Designing a minibinder against a Lachnospiraceae transcriptional regulator

Target sequence: MKSIQNSSQTTIWKVARLKRAMTQPRYGSRLAAAQDIGMGESTLAAIENGDRIPLPEEVWMMAEVYNAPELKCTFCHDYCRLGVDVPKAEDASLEHIAVNAYNVLRNTSQLRDSLMEIVADGKITDDEKPEMTRILKALDDVVQVAQDLKYAVQKSEIEERRYG

Starting binder sequence: MERERERLKRRFKRIMREYDRQFEKVMRKFEEFMEAMASGGDDPTLRELLREIARLMIELARLFRKLVDLLREMFESQ

Backbone model:
């Protein structure tokens, strides 16, 4: 079972607030941050302690208030790990797309090993057909991520050239 | 039939070695990118690293597709 919370560490939500506080001292106050986000302080505390998963709108507001767009990327990955469908973010930041690409690649080692076992076996059994389906999907994912990264870099270069 | 299957297996293993080498290149470049990001690298430097990663990943995807196509050929002949 996948863990919703990654250990006893401080959550990314609290880290983002405290990081923002380094340039905006107001956000050293959880109460002030909660007011600007539009939630109760106890709600933000529960989110920061890992006791509650924030709603998508709350993540959006935290990302804007803390100037931390990476929070949206992390939230999308956590939602997928909980089995909730999350729309793909086609306007995701370059860093988000890069982190996603890295994660996709890191997970392909198991698929590489599966390919070698299937070749060594010399035939596809009924037990191996679902694995072939997973391999074909993984190929589609690698292709898509490579294309997404390519387009994101090109878009970033065009926007920089237009606006300096 | 058995001879053709062994030919396909040899080609599969050869392309798998190319895939492994390309995979290592991609992972090393990601490590460079993450280190540059952690040390406060500027945006043009980070973008250039990501551009190279994208180029390397497209080649990796090409190799992966060749492996899948070879697998399909080997098992369609059963």
């Amino acid at each position: 079972m996948k863990s919703i919370q990654n250990s006893s560490q401080t959550t990314i939500w609290k880290v983002a607030r405290l990081k923002r506080a380094m340039t905006q001292p107001r956000y050293g106050s959880r109460l002030a941050a909660a007011q600007d986000i539009g939630m109760g302080e106890s709600t933000l505390a529960a989110i920061e302690n890992g006791d509650r998963i924030p709603l998508p709108e709350e993540v959006w507001m935290m990302a804007e208030v803390y100037n931390a767009p990476e929070l949206k990327c992390t939230f999308c990955h956590d939602y997928c790990r909980l089995g909730v469908d999350v729309p793909k973010a086609e306007d995701a930041s370059l860093e988000h797309i890069a982190v996603n690409a890295y994660n996709v690649l890191r997970n392909t080692s198991q698929l590489r090993d599966s390919l070698m076992e299937i070749v060594a076996d010399g035939k596809i059994t009924d037990d191996e057909k679902p694995e072939m389906t997973r391999i074909l999907k993984a190929l589609d994912d690698v292709v898509q991520v490579a294309q997404d990264l390519k387009y994101a870099v090109q878009k970033s270069e065009i926007e920089e050239r237009r606006y300096g | 039939m058995e001879r053709e299957r062994e030919r396909l297996k040899r080609r599969f293993k050869r392309i798998m070695r190319e895939y492994d080498r390309q995979f290592e290149k991609v992972m090393r470049k990601f490590e460079e990118f993450m280190e540059a990001m952690a040390s406060g690298g500027d945006d043009p430097t980070l973008r250039e690293l990501l551009r190279e990663i994208a180029r390397l990943m497209i080649e990796l995807a090409r190799l992966f597709r060749k492996l899948v196509d070879l697998l399909r050929e080997m098992f369609e002949s059963q």

The site on this transcriptional regulator is a long, largely nonpolar helical surface edged with charged residues. The 78-residue binder lays two helices along it. Its first helix follows the target from E95 past Y102 and L105 to V119. Its second runs from target E160 past L149 and L139 to the loop formed by G122, K123 and I124. All structures and outcomes here are computed predictions, not experimental measurements.

Each variant is compared with the parent sequence, the best design so far. Edited positions belong to the binder, and the residues they touch belong to the target.

1. The edits are K to A at position 25, R to F at position 47 and L to Y at position 60. K25 has no lasting contact, R47 touches L94 and forms a salt bridge with E160, and L60 grazes L105. Computed binding is essentially unchanged, so the parent sequence stays. F47 meets L94 and S156, while Y60 rests on L105 and V142 and hydrogen-bonds to T108. These gains may offset the lost salt bridge.

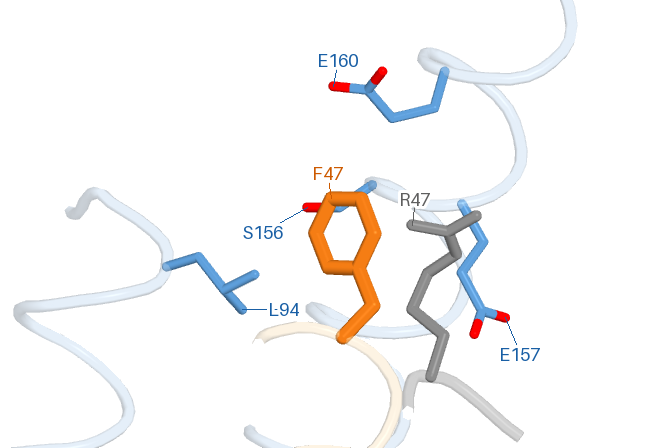
R to F at position 47, with the old side chain gray, the new one orange and target L94, S156, E157 and E160 blue. Only one of the repeated predictions is pictured each time, with dashes for its possible hydrogen bonds; only those that persist from model to model count as bonds in the text.

2. This variant combines L to I at position 46, L to Y at position 60 and L to T at position 71. L46 has no regular partner, L60 grazes L105, and L71 touches L115, I118 and M132. Predicted affinity rises, and all three edits are carried forward. Y60 lies against L105 and hydrogen-bonds to T108, T71 meets L115, V119 and M132, and I46 stays unengaged. Tyrosine's ring and hydroxyl plausibly suit a leucine beside a threonine, but the same edit brought no net gain in variant 1, so it cannot take sole credit.

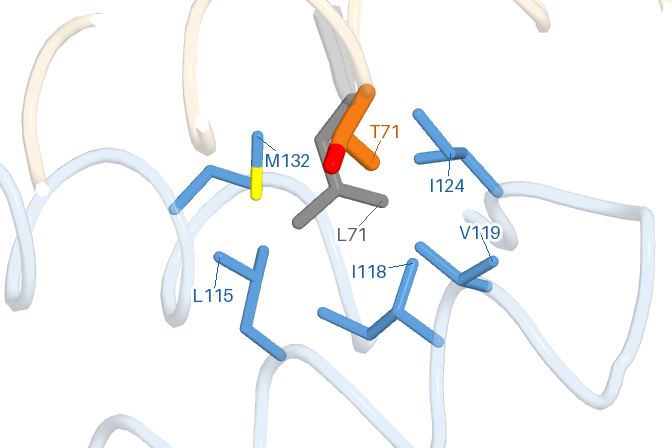
L to T at position 71 near target L115, I118, V119 and M132, with the old binder overlaid on the new pose.

3. Next come F to S at position 12, F to H at position 30 and F to I at position 75. F12 covers L115, M116 and V119; F30 covers A101, Y102 and L105; and F75 covers V119 and the loop. The variant is predicted to bind far more weakly and is dropped. S12 retains only V119 and I75 only I124, while H30 touches Y102 and hydrogen-bonds to the A98 backbone. Losing so much nonpolar coverage probably outweighs the new bond.

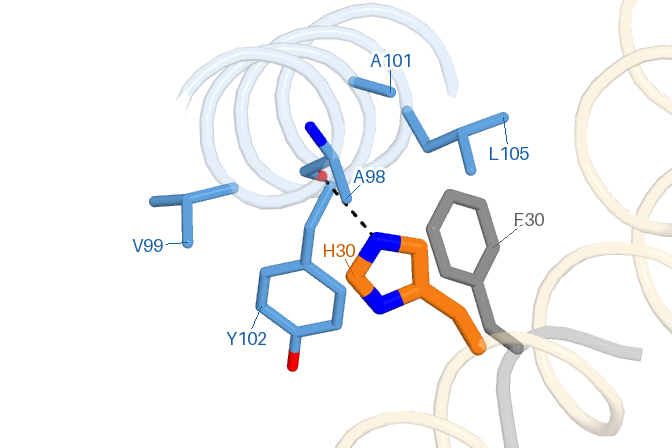
F to H at position 30, with target A98, A101, Y102 and L105.

4. The edits are Y to H at position 19, S to K at position 39 and V to N at position 68. Y19 touches R112, S39 has no lasting contact, and V68 touches M132 and L136. Computed binding goes down, and the parent sequence stands. The binder shifts on the target, H19 still meets R112, and N68 hydrogen-bonds to D140. Giving up valine's nonpolar contacts may contribute, though the edits cannot be separated.

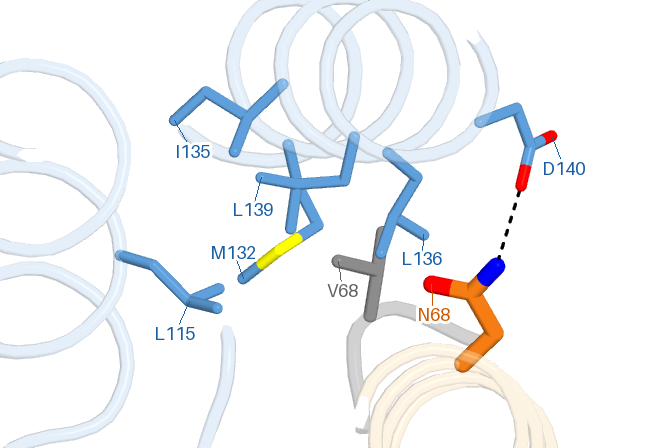
V to N at position 68, with target M132, L136, L139 and D140.

5. The only edit is D to E at position 43, a residue with no regular partner. The predicted effect is neutral, and the edit is not kept. E43 also finds no partner, so lengthening the side chain at the same charge probably matters little.

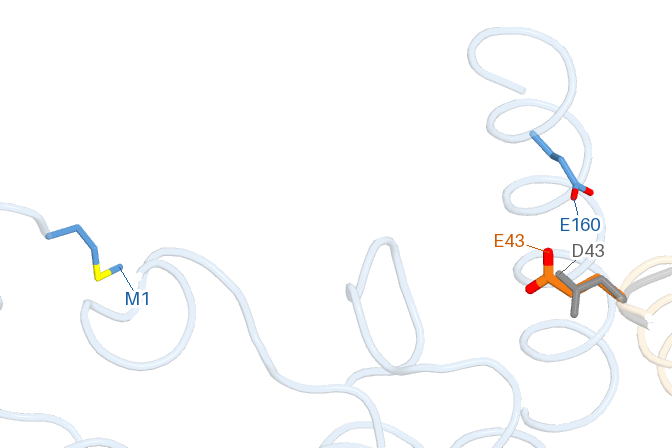
D to E at position 43, with target M1 and E160.

6. This variant makes M to A at position 37, V to Q at position 68 and M to L at position 74. M37 touches E95, V68 touches M132 and L136, and M74 touches V119. Predicted affinity falls sharply, and nothing is kept. A37 loses E95, while L74 retains V119. Q68 lies among I135, L136 and L139 and hydrogen-bonds to the I135 backbone. Both the shortened side chain at 37 and a polar amide in nonpolar surroundings could be costly.

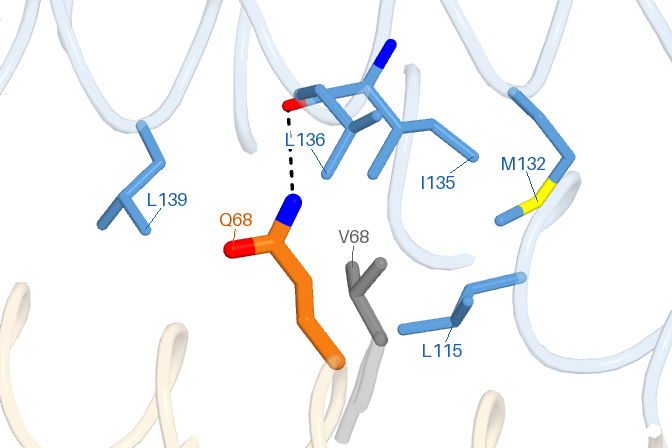
V to Q at position 68, with target M132, I135, L136 and L139.

7. The edits are F to L at position 23, A to R at position 61 and F to Y at position 75. F23 meets L105 and S109, A61 meets V142, and F75 meets V119 and the loop. The predicted effect is strongly negative, so the parent sequence remains. The binder cannot be placed reliably, leaving no contacts to interpret. One guess is that a long, charged arginine does not fit where alanine sat.

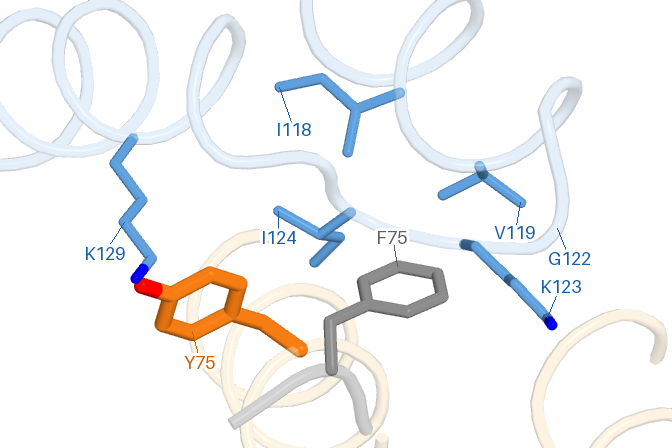
F to Y at position 75, with target V119, G122, K123 and I124.

8. Here the edits are M to I at position 16, F to L at position 64 and R to E at position 72. M16 touches R112 and M116; F64 touches L111, R112, L115, I135 and L139; and R72 brushes M132 and L136. Predicted affinity holds about level, and the variant is set aside. I16 keeps the same partners, E72 meets M132, and L64 retains only L139. The contacts do not explain why this loss is tolerated.

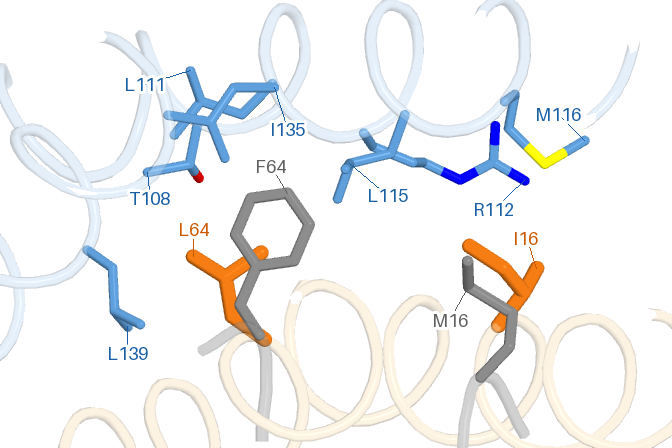
F to L at position 64 and M to I at position 16, with target L111, R112, L115, M116, I135 and L139.

9. The single edit is M to F at position 34, where the parent sequence has no lasting contact. The variant is predicted to bind more tightly and becomes the parent sequence. F34 rests against Y102. The gain belongs to this edit, probably because a rigid ring engages the tyrosine more steadily than flexible methionine does.

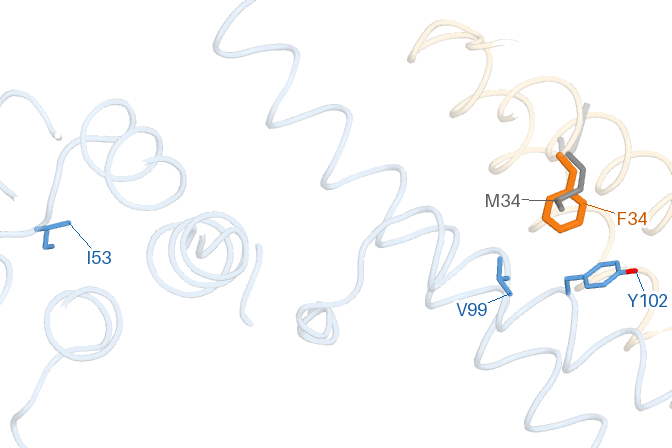
M to F at position 34, with target I53, V99 and Y102.

10. The edit is F to Y at position 23, whose ring touches L105. Computed binding hardly moves, and F23 stays. Y23 meets S109 instead, which suggests a roughly even exchange of partners.

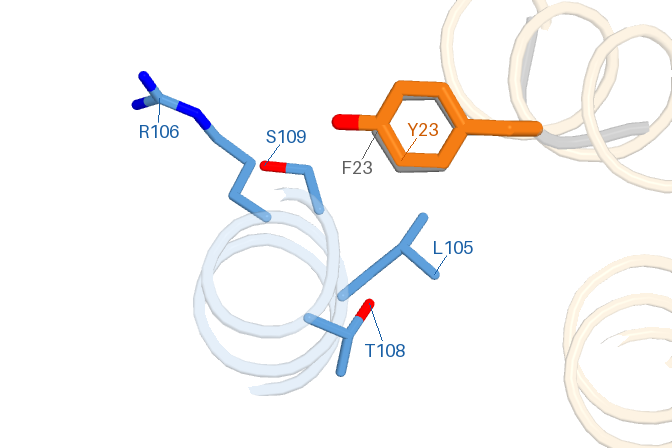
F to Y at position 23, with target L105, R106, T108 and S109.

11. This variant combines F to A at position 30, F to L at position 33 and T to I at position 71. F30 touches A101, Y102 and L105; F33 touches A98; and T71 touches L115, V119 and M132. The combination is predicted to destabilize the complex greatly and is discarded. A30 retains only Y102, L33 scarcely reaches A98, and I71 meets I118, V119 and M132. Removing neighboring rings likely leaves this nonpolar patch poorly covered, although I71 may also contribute.

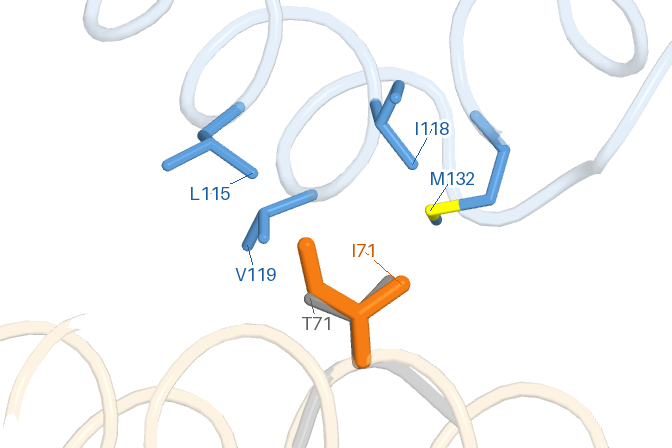
T to I at position 71 near target L115, I118, V119 and M132, with the old binder overlaid on the new pose.

12. The edits are F to W at position 30, R to F at position 47 and Q to S at position 78. F30 touches A101, Y102 and L105; R47 touches V153 and E157 and pairs with E160; and Q78 skims the loop. Computed binding goes up, and all three edits enter the parent sequence. W30 spans A98, A101, Y102 and L149, F47 meets L94, V153, S156 and E157, and S78 has no regular partner. Tryptophan's longer reach plausibly helps. F47 also appeared in the neutral variant 1, but no variant isolates either ring.

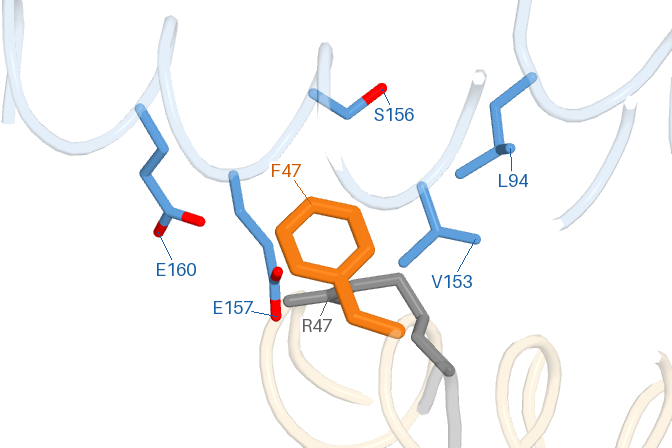
R to F at position 47, with target L94, V153, S156, E157 and E160.

13. Next are E to Q at position 18, V to I at position 68 and F to V at position 75. E18 has no lasting contact, V68 touches L136, and F75 touches V119 and the loop. Predicted affinity falls, so the parent sequence stays. I68 adds L115, I135 and L139, while V75 keeps the loop but loses V119. The missing ring may be responsible, or isoleucine may crowd its site.

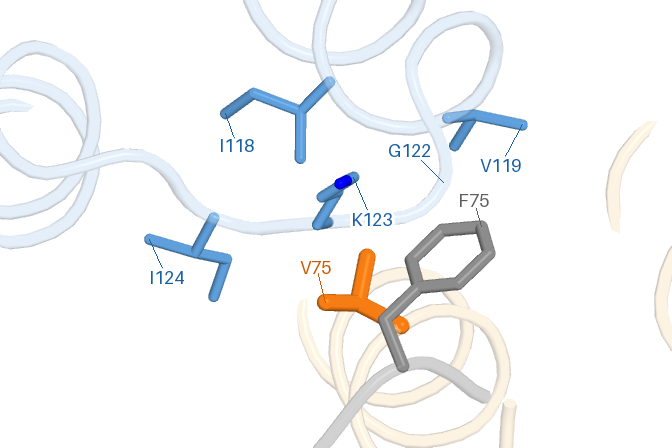
F to V at position 75, with target V119, G122, K123 and I124.

14. The edits are Y to F at position 60, F to Y at position 64 and E to I at position 76. Y60 touches L105 and hydrogen-bonds to T108; F64 sits among L111, R112, L115, I135 and L139; and E76 brushes I124. The variant is predicted to bind more weakly and is not kept. F60 loses the hydrogen bond, and I76 finds no partner. Y64 retains only I135 and L139, hydrogen-bonding to the I135 backbone. Either removing a paired hydroxyl or adding one to a nonpolar pocket could explain the decline.

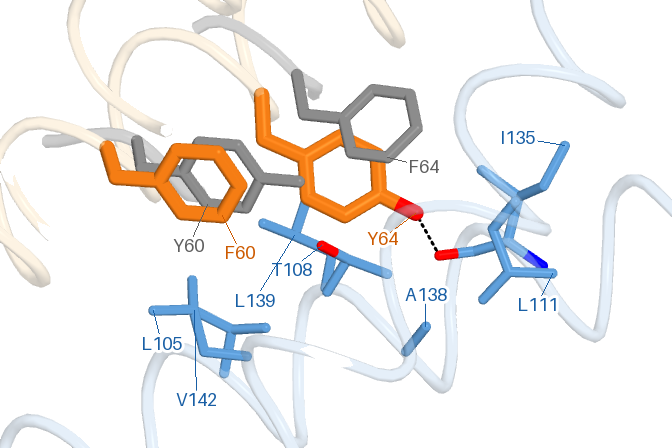
F to Y at position 64 and Y to F at position 60, with target L105, T108, L111, I135 and L139.

15. The edit is R to E at position 11, which has no lasting target contact. Predicted affinity is about the same, and R11 stays. E11 is likewise unengaged, so the reversed charge is probably too distant to matter.

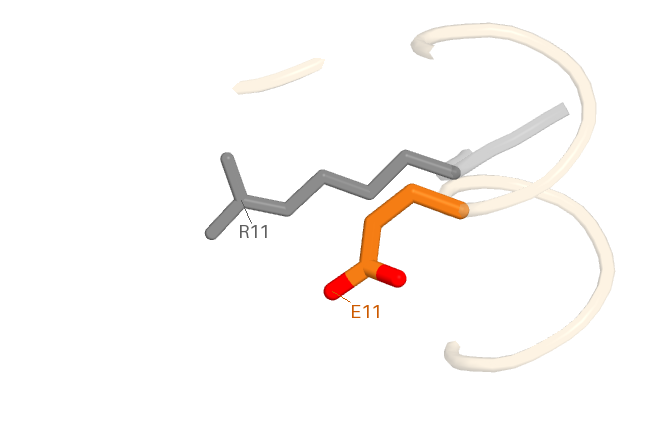
R to E at position 11, with no target residue close enough to draw.

The best design is variant 12, predicted to bind far more tightly than the starting binder. It carries I46, Y60 and T71 from variant 2, F34 from variant 9, and its own W30, F47 and S78.

Final sequence: MERERERLKRRFKRIMREYDRQFEKVMRKWEEFFEAMASGGDDPTIFELLREIARLMIEYARLFRKLVDLTREMFESS

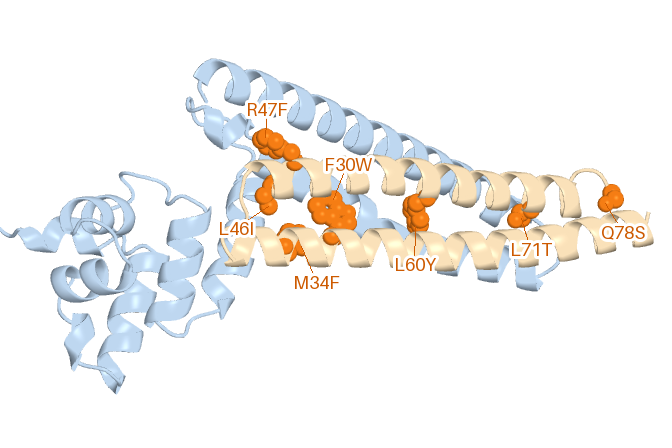
The final complex, with the target pale blue, the binder pale orange and side chains that differ from the start as orange spheres.

The predictions favor broad nonpolar coverage along both binder helices. On the first, aromatic rings at positions 30, 33 and 34 cover the target around A98 and Y102, and F12 covers the patch around L115. On the second, F47 lies by target L94 and V153, Y60 offers a hydroxyl to T108, F64 occupies the pocket by L139, and F75 covers the loop. Binder D20, R51 and R65 add salt bridges to target R112, E157 and D140, respectively. Only the predicted benefit of F34 is isolated; the other preferences are inferred from combined edits or modelled contacts.

The predictions also favor keeping alanine at 61, valine at 68 and a nonpolar side chain at 64, where leucine appears tolerated. They disfavor combinations that shrink the rings at 12, 30, 33 or 75, put an amide at 68, or put a bulky charge at 61. Edits at the unengaged positions 11 and 43 leave computed binding about where it was.